# Editing a nanobody against a coiled-coil protein

The target is a coiled coil domain-containing protein from Desulfovermiculus.

Target sequence: MRTREEYIQDLKEKLDELNSKIDELQLQGKLAEMESRQEYEQQVQKFTDRRDEILERLNKMRDSSDEAWEDLRKGVDQAWSHLKEAFEQARSHFK

Starting nanobody, numbered sequentially along the chain: DVQLVESGGGLVQPGGSLRLSCAASESIIRYDAIAWYRQGPGEQRELVAVIFTRGRIDYADSVKGRFTISRDNAKNMVYLLMSNLRPEDTAVYYCNRFFYTPWGQGTQVTVSS

Modelled complex:
Amino acid sequence: MRTREEYIQDLKEKLDELNSKIDELQLQGKLAEMESRQEYEQQVQKFTDRRDEILERLNKMRDSSDEAWEDLRKGVDQAWSHLKEAFEQARSHFK
Amino acid sequence: DVQLVESGGGLVQPGGSLRLSCAASESIIRYDAIAWYRQGPGEQRELVAVIFTRGRIDYADSVKGRFTISRDNAKNMVYLLMSNLRPEDTAVYYCNRFFYTPWGQGTQVTVSS
């Protein structure tokens, strides 16, 4: 069973990989035709907003009580799953 | 890869002020939560302040009321204004995308009489 610190570190590594993929998507948007650039920027903003929500929850997990931990972890797992799926669908749409 | 560069550190007397700068690409400054961390001698790196993309800010309790984080999208910069500095603020200060690895070189702040 993973500790809180191991769980947070595992998600941090996944966030690093996702951030690299988001950086690639931003580059593709800059190279795209002008009409598509606005669509890319709107999608990037939505992903960064959702990412910020996850990051706020992760920051709280370091200081959370045992009774709050389970709910925070479940919320992060759910938000992460939805963000990852939405990101991959958006990448496919713009290619 | 290191994507953010810290600057503005130096030697300052207790009670003094410094402004640290964090430079990065437009996309990082505009689209990422950016945080300042610090690591004192023999200590673990700790979060000092974070600014989220929509402008929410959190500070460590030890620096509330003395430090101010801000974002300037036009200049592609995030700043940490440190006021009323104390010897315990002595550390290497790092800026980074919040919860992101790897780390840059940092900038040394030394508060000493």

All structures and binding effects here are a model's predictions, and none was measured in an experiment.

## Design 1

Problem: The binder's Phe98, in CDR3, rests against target Leu55 and Asn59. What does F98L do?

Solution: Predicted affinity is lower than for the starting design. The variant cannot be placed reliably on the target, so the cause is unclear.

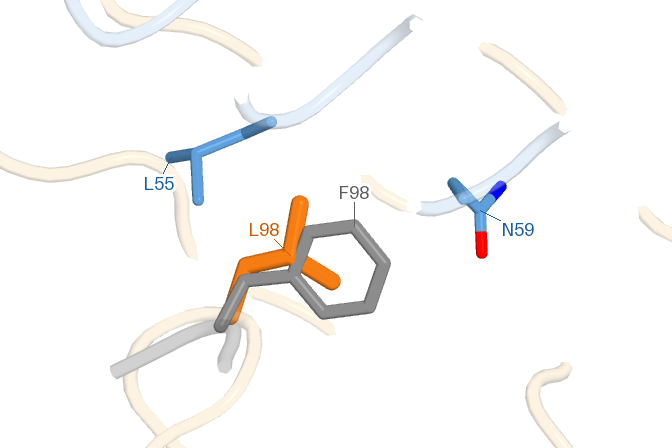
F98L beside target Leu55 and Asn59, with the old side chain gray, the new one orange and target residues blue. Here and below, any dashes link polar atoms that lie close in one sampled model; the text counts only contacts that most of the models share.

## Design 2

Problem: CDR3's Phe99 touches target Lys12, Leu55, Leu58, Asn59 and Arg62. How does F99N fare?

Solution: It lowers predicted affinity, and no dependable binding arrangement emerges. A small amide probably cannot cover the target's leucines as the ring does.

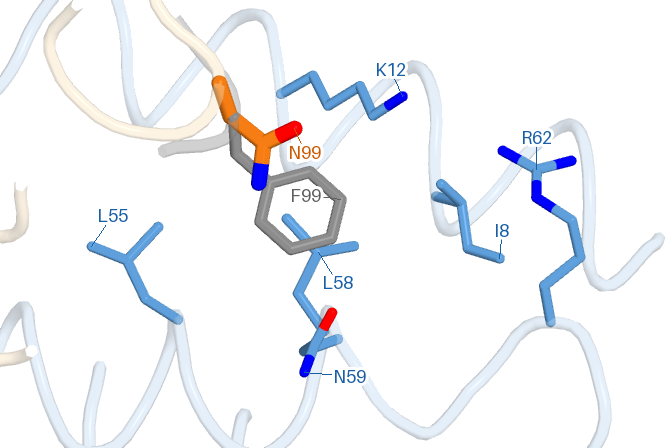
F99N with target Ile8, Lys12, Leu55, Leu58, Asn59 and Arg62.

## Design 3

Problem: Phe52, in CDR2, lies against target Asp52 and Glu56. What follows from F52K?

Solution: Predicted affinity drops, and the binder's placement is uncertain. Although lysine complements these acids in charge, the ring's packing may matter more.

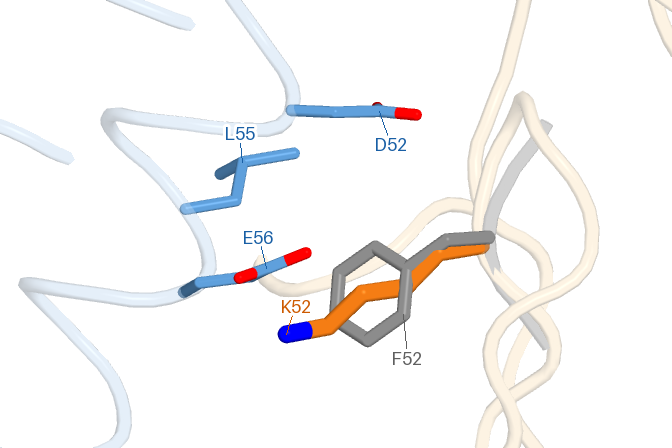
F52K, laid onto the earlier pose, near target Asp52, Leu55 and Glu56.

## Design 4

Problem: CDR3's Thr101 has a backbone hydrogen bond with target Asp16. What is the effect of T101G?

Solution: Predicted affinity is about the same, and threonine stays. Glycine makes no lasting target contact, which suggests that the bond contributes little here.

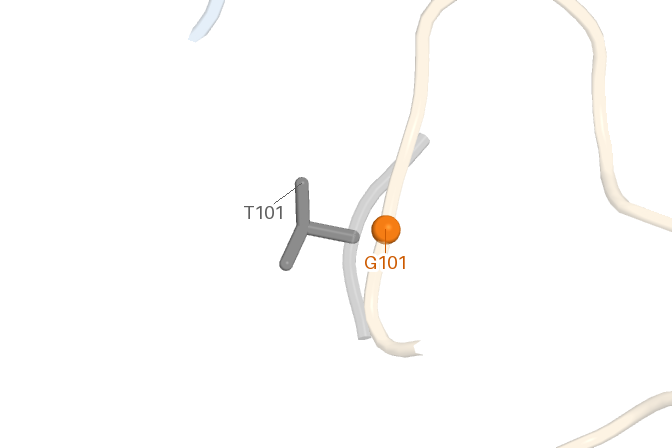
T101G, with the old binder laid onto the new pose and no target residue near enough to draw.

## Design 5

Problem: What happens when F52H replaces the binder ring touching target Asp52 and Glu56?

Solution: The design has lower predicted affinity and no well-defined position on the target. Histidine is aromatic, but perhaps too small and polar for this spot.

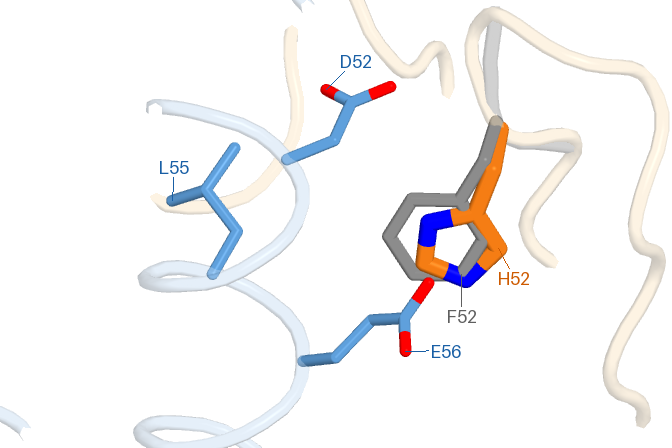
F52H, laid onto the earlier pose, beside target Asp52, Leu55 and Glu56.

## Design 6

Problem: F52W enlarges that same ring beside target Asp52 and Glu56. What is the result?

Solution: Predicted affinity is essentially unchanged, so phenylalanine remains. Tryptophan keeps both contacts and reaches target Leu55. A large hydrophobic ring seems sufficient, with no reward for extra bulk.

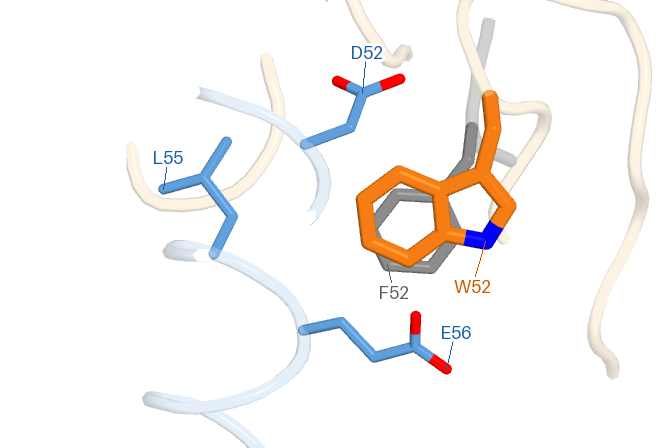
F52W with target Asp52, Leu55 and Glu56.

## Design 7

Problem: How does F52R fare, putting arginine where the binder's ring meets target Asp52 and Glu56?

Solution: Predicted affinity is lower, with no trustworthy complex to inspect. As with lysine, positive charge apparently cannot replace the hydrophobic ring.

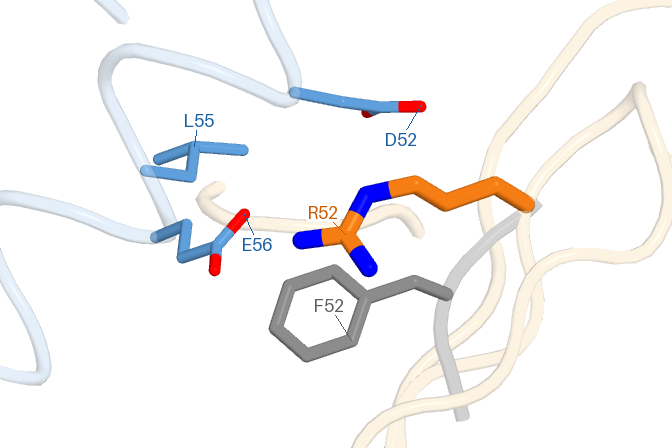
F52R near target Asp52, Leu55 and Glu56.

## Design 8

Problem: The binder's Phe98 contacts target Leu55 and Asn59. What does F98I change?

Solution: It gives lower predicted affinity. Isoleucine branches close to the backbone and may fit this loop poorly, but the structure is too uncertain to tell.

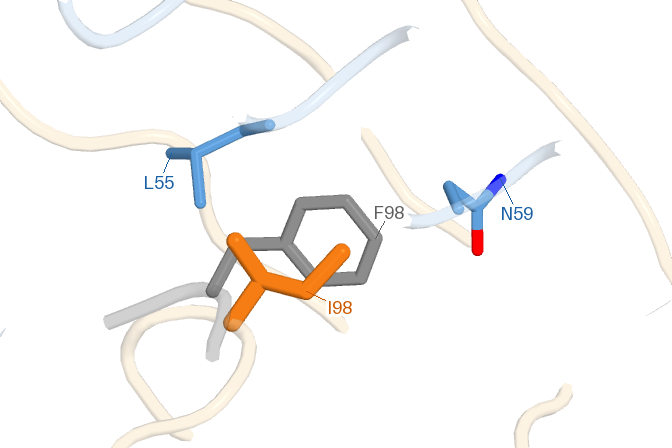
F98I beside target Leu55 and Asn59.

## Design 9

Problem: Val50, in CDR2, has no consistent contact with the target. What does V50N do?

Solution: Predicted affinity is higher, making this the best design so far. Asn50 has no consistent target contact in this design either, so contacts do not explain the gain. V50N is carried forward.

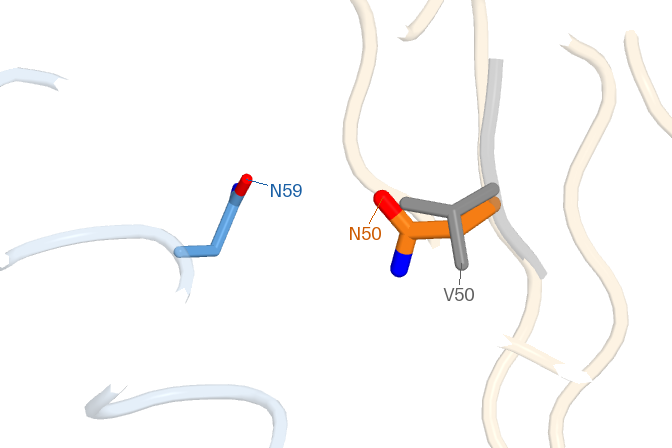
V50N with target Asn59.

## Design 10

Problem: With Asn50 in place, the binder's Phe99 touches target Lys12, Leu55, Leu58, Asn59 and Arg62. How does F99N fare now?

Solution: Predicted affinity is far lower than for the best design so far. Again the binder cannot be placed reliably, supporting the idea that this ring is a hydrophobic anchor.

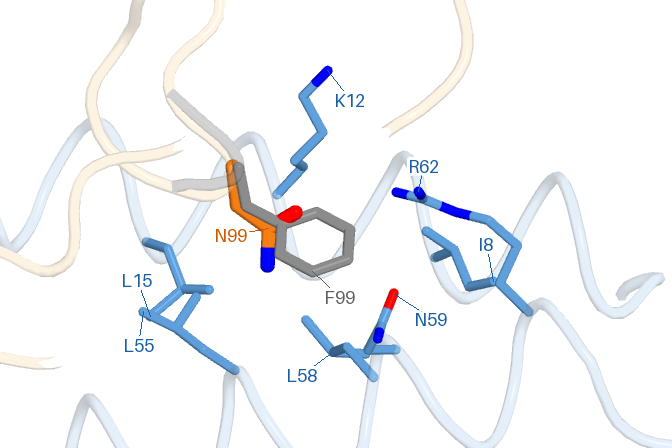
F99N, laid onto the earlier pose, among target residues including Lys12, Leu55, Leu58 and Asn59.

## Design 11

Problem: F98Y adds a hydroxyl to the binder ring lying on target Leu55 and Asn59. What follows?

Solution: Predicted affinity falls sharply, and no convincing arrangement is found. The hydroxyl may make the side chain too long or too polar.

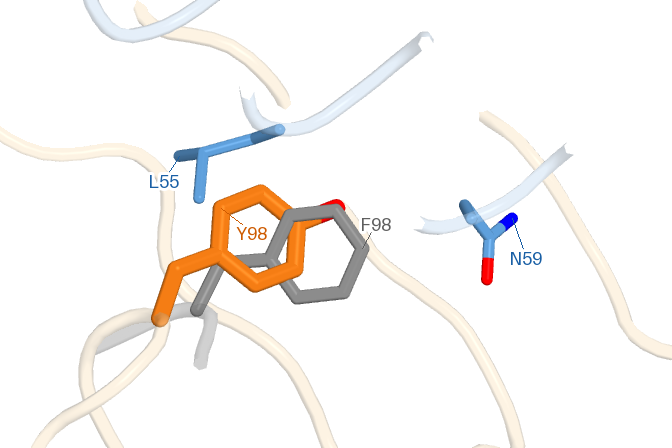
F98Y, laid onto the earlier pose, near target Leu55 and Asn59.

## Design 12

Problem: In the binder carrying Asn50, Phe98 touches target Leu55 and Asn59. What does F98L do here?

Solution: It raises predicted affinity and is kept. Leu98 packs against target Leu55 but no longer touches Asn59. The same edit lowered predicted affinity in Design 1, and only V50N separates the two cases. Perhaps leucine leaves room near target Asn59 that asparagine can use and valine cannot.

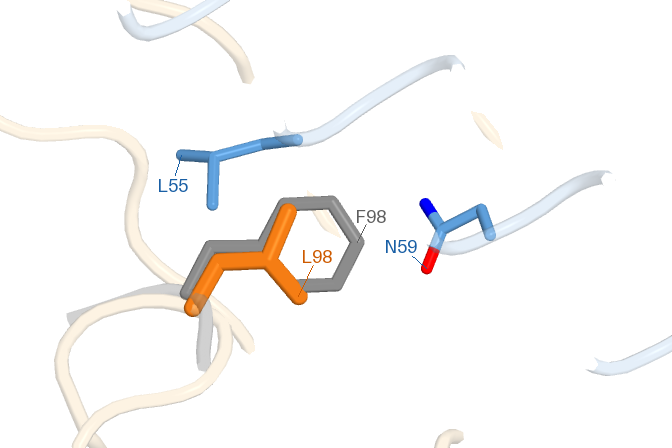
F98L with target Leu55 and Asn59.

## Design 13

Problem: CDR1's Asp32 forms a salt bridge with target Arg51 and sits near the like-charged target Asp23. What comes of D32N?

Solution: Predicted affinity is higher, and D32N joins V50N and F98L. Asn32 hydrogen-bonds to target Arg51. Elsewhere, binder Arg97 comes near that same arginine, and binder Arg54 stops packing against target Asp49. The neutral amide probably relieves repulsion from Asp23 while preserving a polar link.

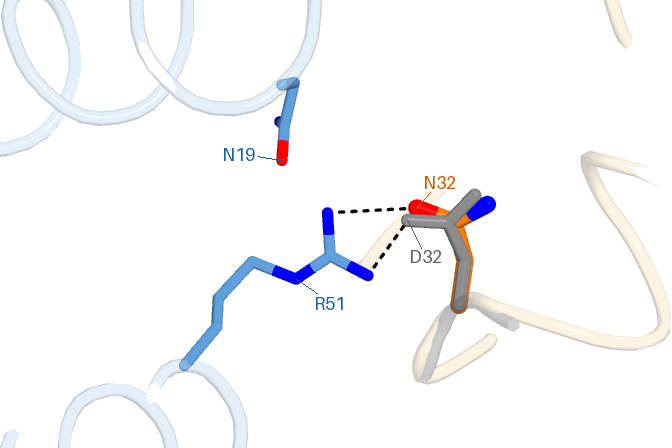
D32N beside target Asn19 and Arg51.

## Design 14

Problem: The binder's Leu98 rests on target Leu55. How does L98Y compare?

Solution: Its predicted affinity is lower. Tyrosine touches target Leu55 and Asn59 and hydrogen-bonds to the latter. However, target Asn59 loses its contact with binder Phe99 and a hydrogen bond that binder Asn50 makes in the best design so far. Phe99 gains target Leu15, while binder Glu26 loses a salt bridge to target Lys30. Tyrosine may displace more useful interactions than it adds.

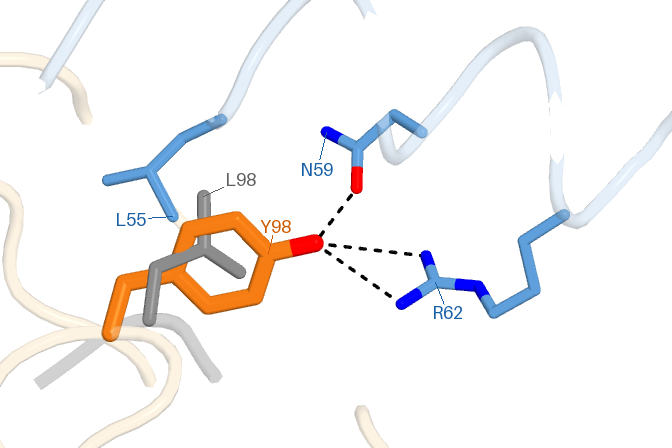
L98Y with target Leu55, Asn59 and Arg62.

## Design 15

Problem: What if L98W replaces the binder leucine on target Leu55?

Solution: Predicted affinity is much lower. Tryptophan touches target Leu55, Glu56 and Asn59, and binder Phe99 gains target Arg62. Yet binder Asn50 loses its bond to Asn59, and binder Phe52 loses contact with Leu55. The bulky ring probably crowds its neighbors.

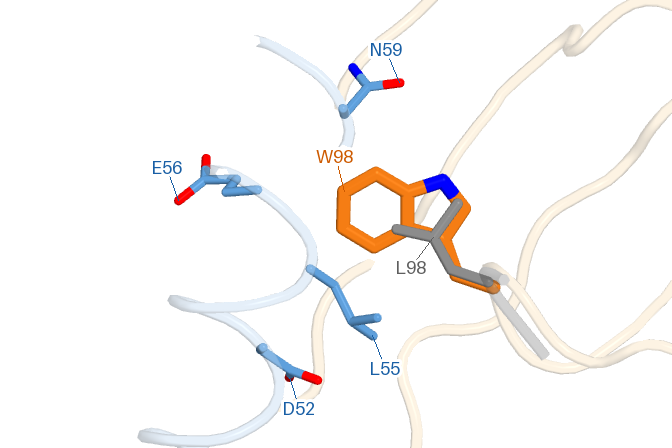
L98W near target Asp52, Leu55, Glu56 and Asn59.

## Design 16

Problem: L98E puts an acid where the binder's leucine meets target Leu55. What is the effect?

Solution: A large drop in predicted affinity follows. Glutamate still touches Leu55 and hydrogen-bonds to target Asn59, which again loses its bond with binder Asn50. That loss, together with a charge against a hydrophobic residue, likely outweighs binder Arg54 regaining packing on target Asp49 and binder Arg97 parting from target Arg51.

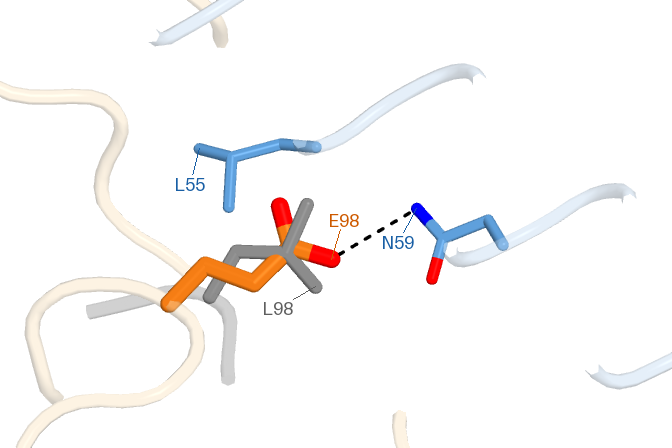
L98E beside target Leu55 and Asn59.

## Design 17

Problem: CDR1's Tyr31 lies against target Gln26, Val44 and Thr48, with a backbone hydrogen bond to Arg51. How does Y31K fare?

Solution: Predicted affinity goes down. Lysine keeps these contacts except Thr48. Binder Glu26 also loses its salt bridge to target Lys30, and binder Arg97 is no longer near target Arg51. A slender, charged chain probably covers this patch less well than a ring.

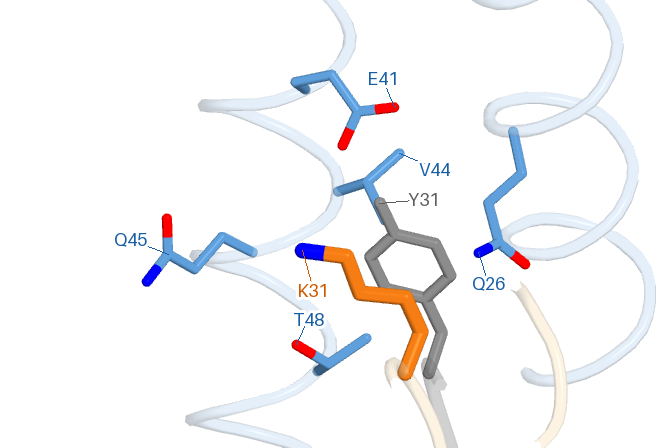
Y31K with target Gln26, Glu41, Val44, Gln45 and Thr48.

## Design 18

Problem: The binder's Phe52 now touches target Asp52, Leu55 and Glu56. What does F52K do in this setting?

Solution: Once more, predicted affinity is lower. Lysine touches only Glu56, and binder Asn50 loses its bond to target Asn59, though binder Phe99 gains target Arg62. The lost packing again suggests that a broad hydrophobic face matters more than opposite charge.

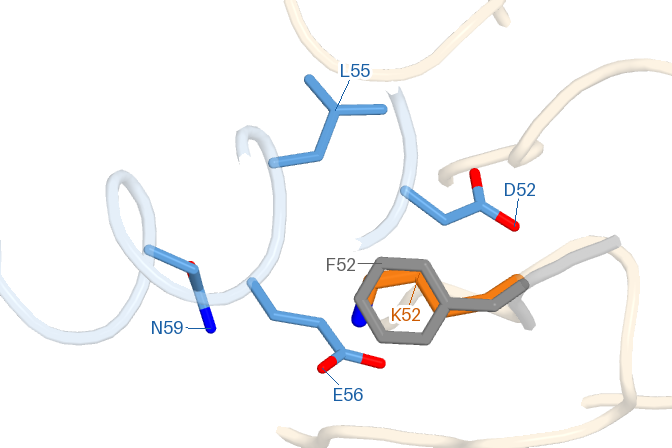
F52K near target Asp52, Leu55, Glu56 and Asn59.

## Design 19

Problem: Ser27, in CDR1, only grazes target Gln26 and Lys30. What results from S27H?

Solution: Predicted affinity is higher, and the edit is kept. Histidine settles against target Asp23 and Gln26, probably covering surface that serine is too short to reach.

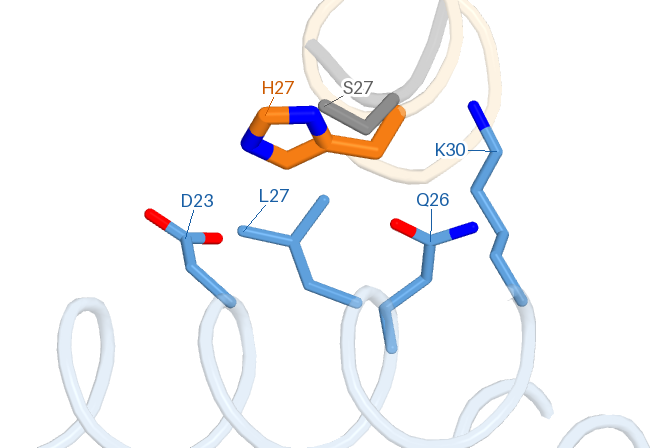
S27H with target Asp23, Gln26, Leu27 and Lys30.

## What this target wants from a binder

The best design overall carries S27H, D32N, V50N and F98L. Its predicted affinity is far higher than the starting design's, and its interface is modelled with confidence.

Final sequence: DVQLVESGGGLVQPGGSLRLSCAASEHIIRYNAIAWYRQGPGEQRELVANIFTRGRIDYADSVKGRFTISRDNAKNMVYLLMSNLRPEDTAVYYCNRLFYTPWGQGTQVTVSS

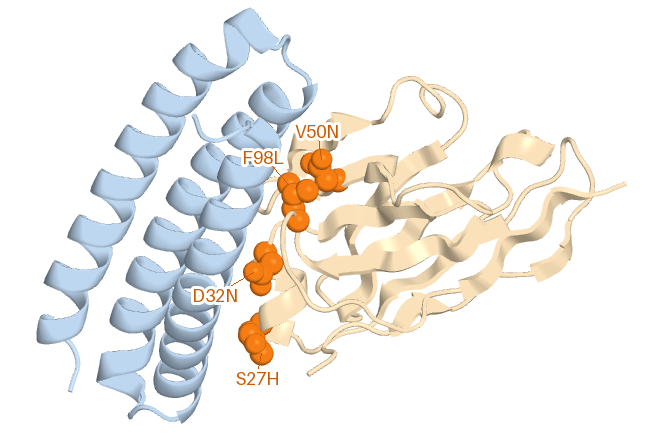
The final complex, with the target pale blue, the binder pale orange and the changed side chains as orange spheres.

The predictions favor hydrophobic packing around Leu55 on the target's helical surface. The binder supplies it through phenylalanine at 99, a large hydrophobic ring at 52, and leucine at 98 when paired with Asn50, which hydrogen-bonds to target Asn59 in the final model. In CDR1, they favor tyrosine at 31 over target Val44 and Thr48, a neutral amide at 32 beside target Arg51, and histidine at 27 against target Asp23 and Gln26.

Modelled salt bridges join binder Glu26, Arg54, Arg56 and Arg97 to target Lys30, Asp49, Glu56 and Asp23, respectively. Binder Thr53 hydrogen-bonds to target Asp52, and binder Tyr100 touches target Asp16. None of these binder positions is edited, so their importance is untested.

The predictions disfavor asparagine at 99, lysine at 31, and histidine or a positive charge at 52, despite the nearby acids. At 98, they disfavor tyrosine, tryptophan and glutamate, which add contacts of their own while their neighbors lose others.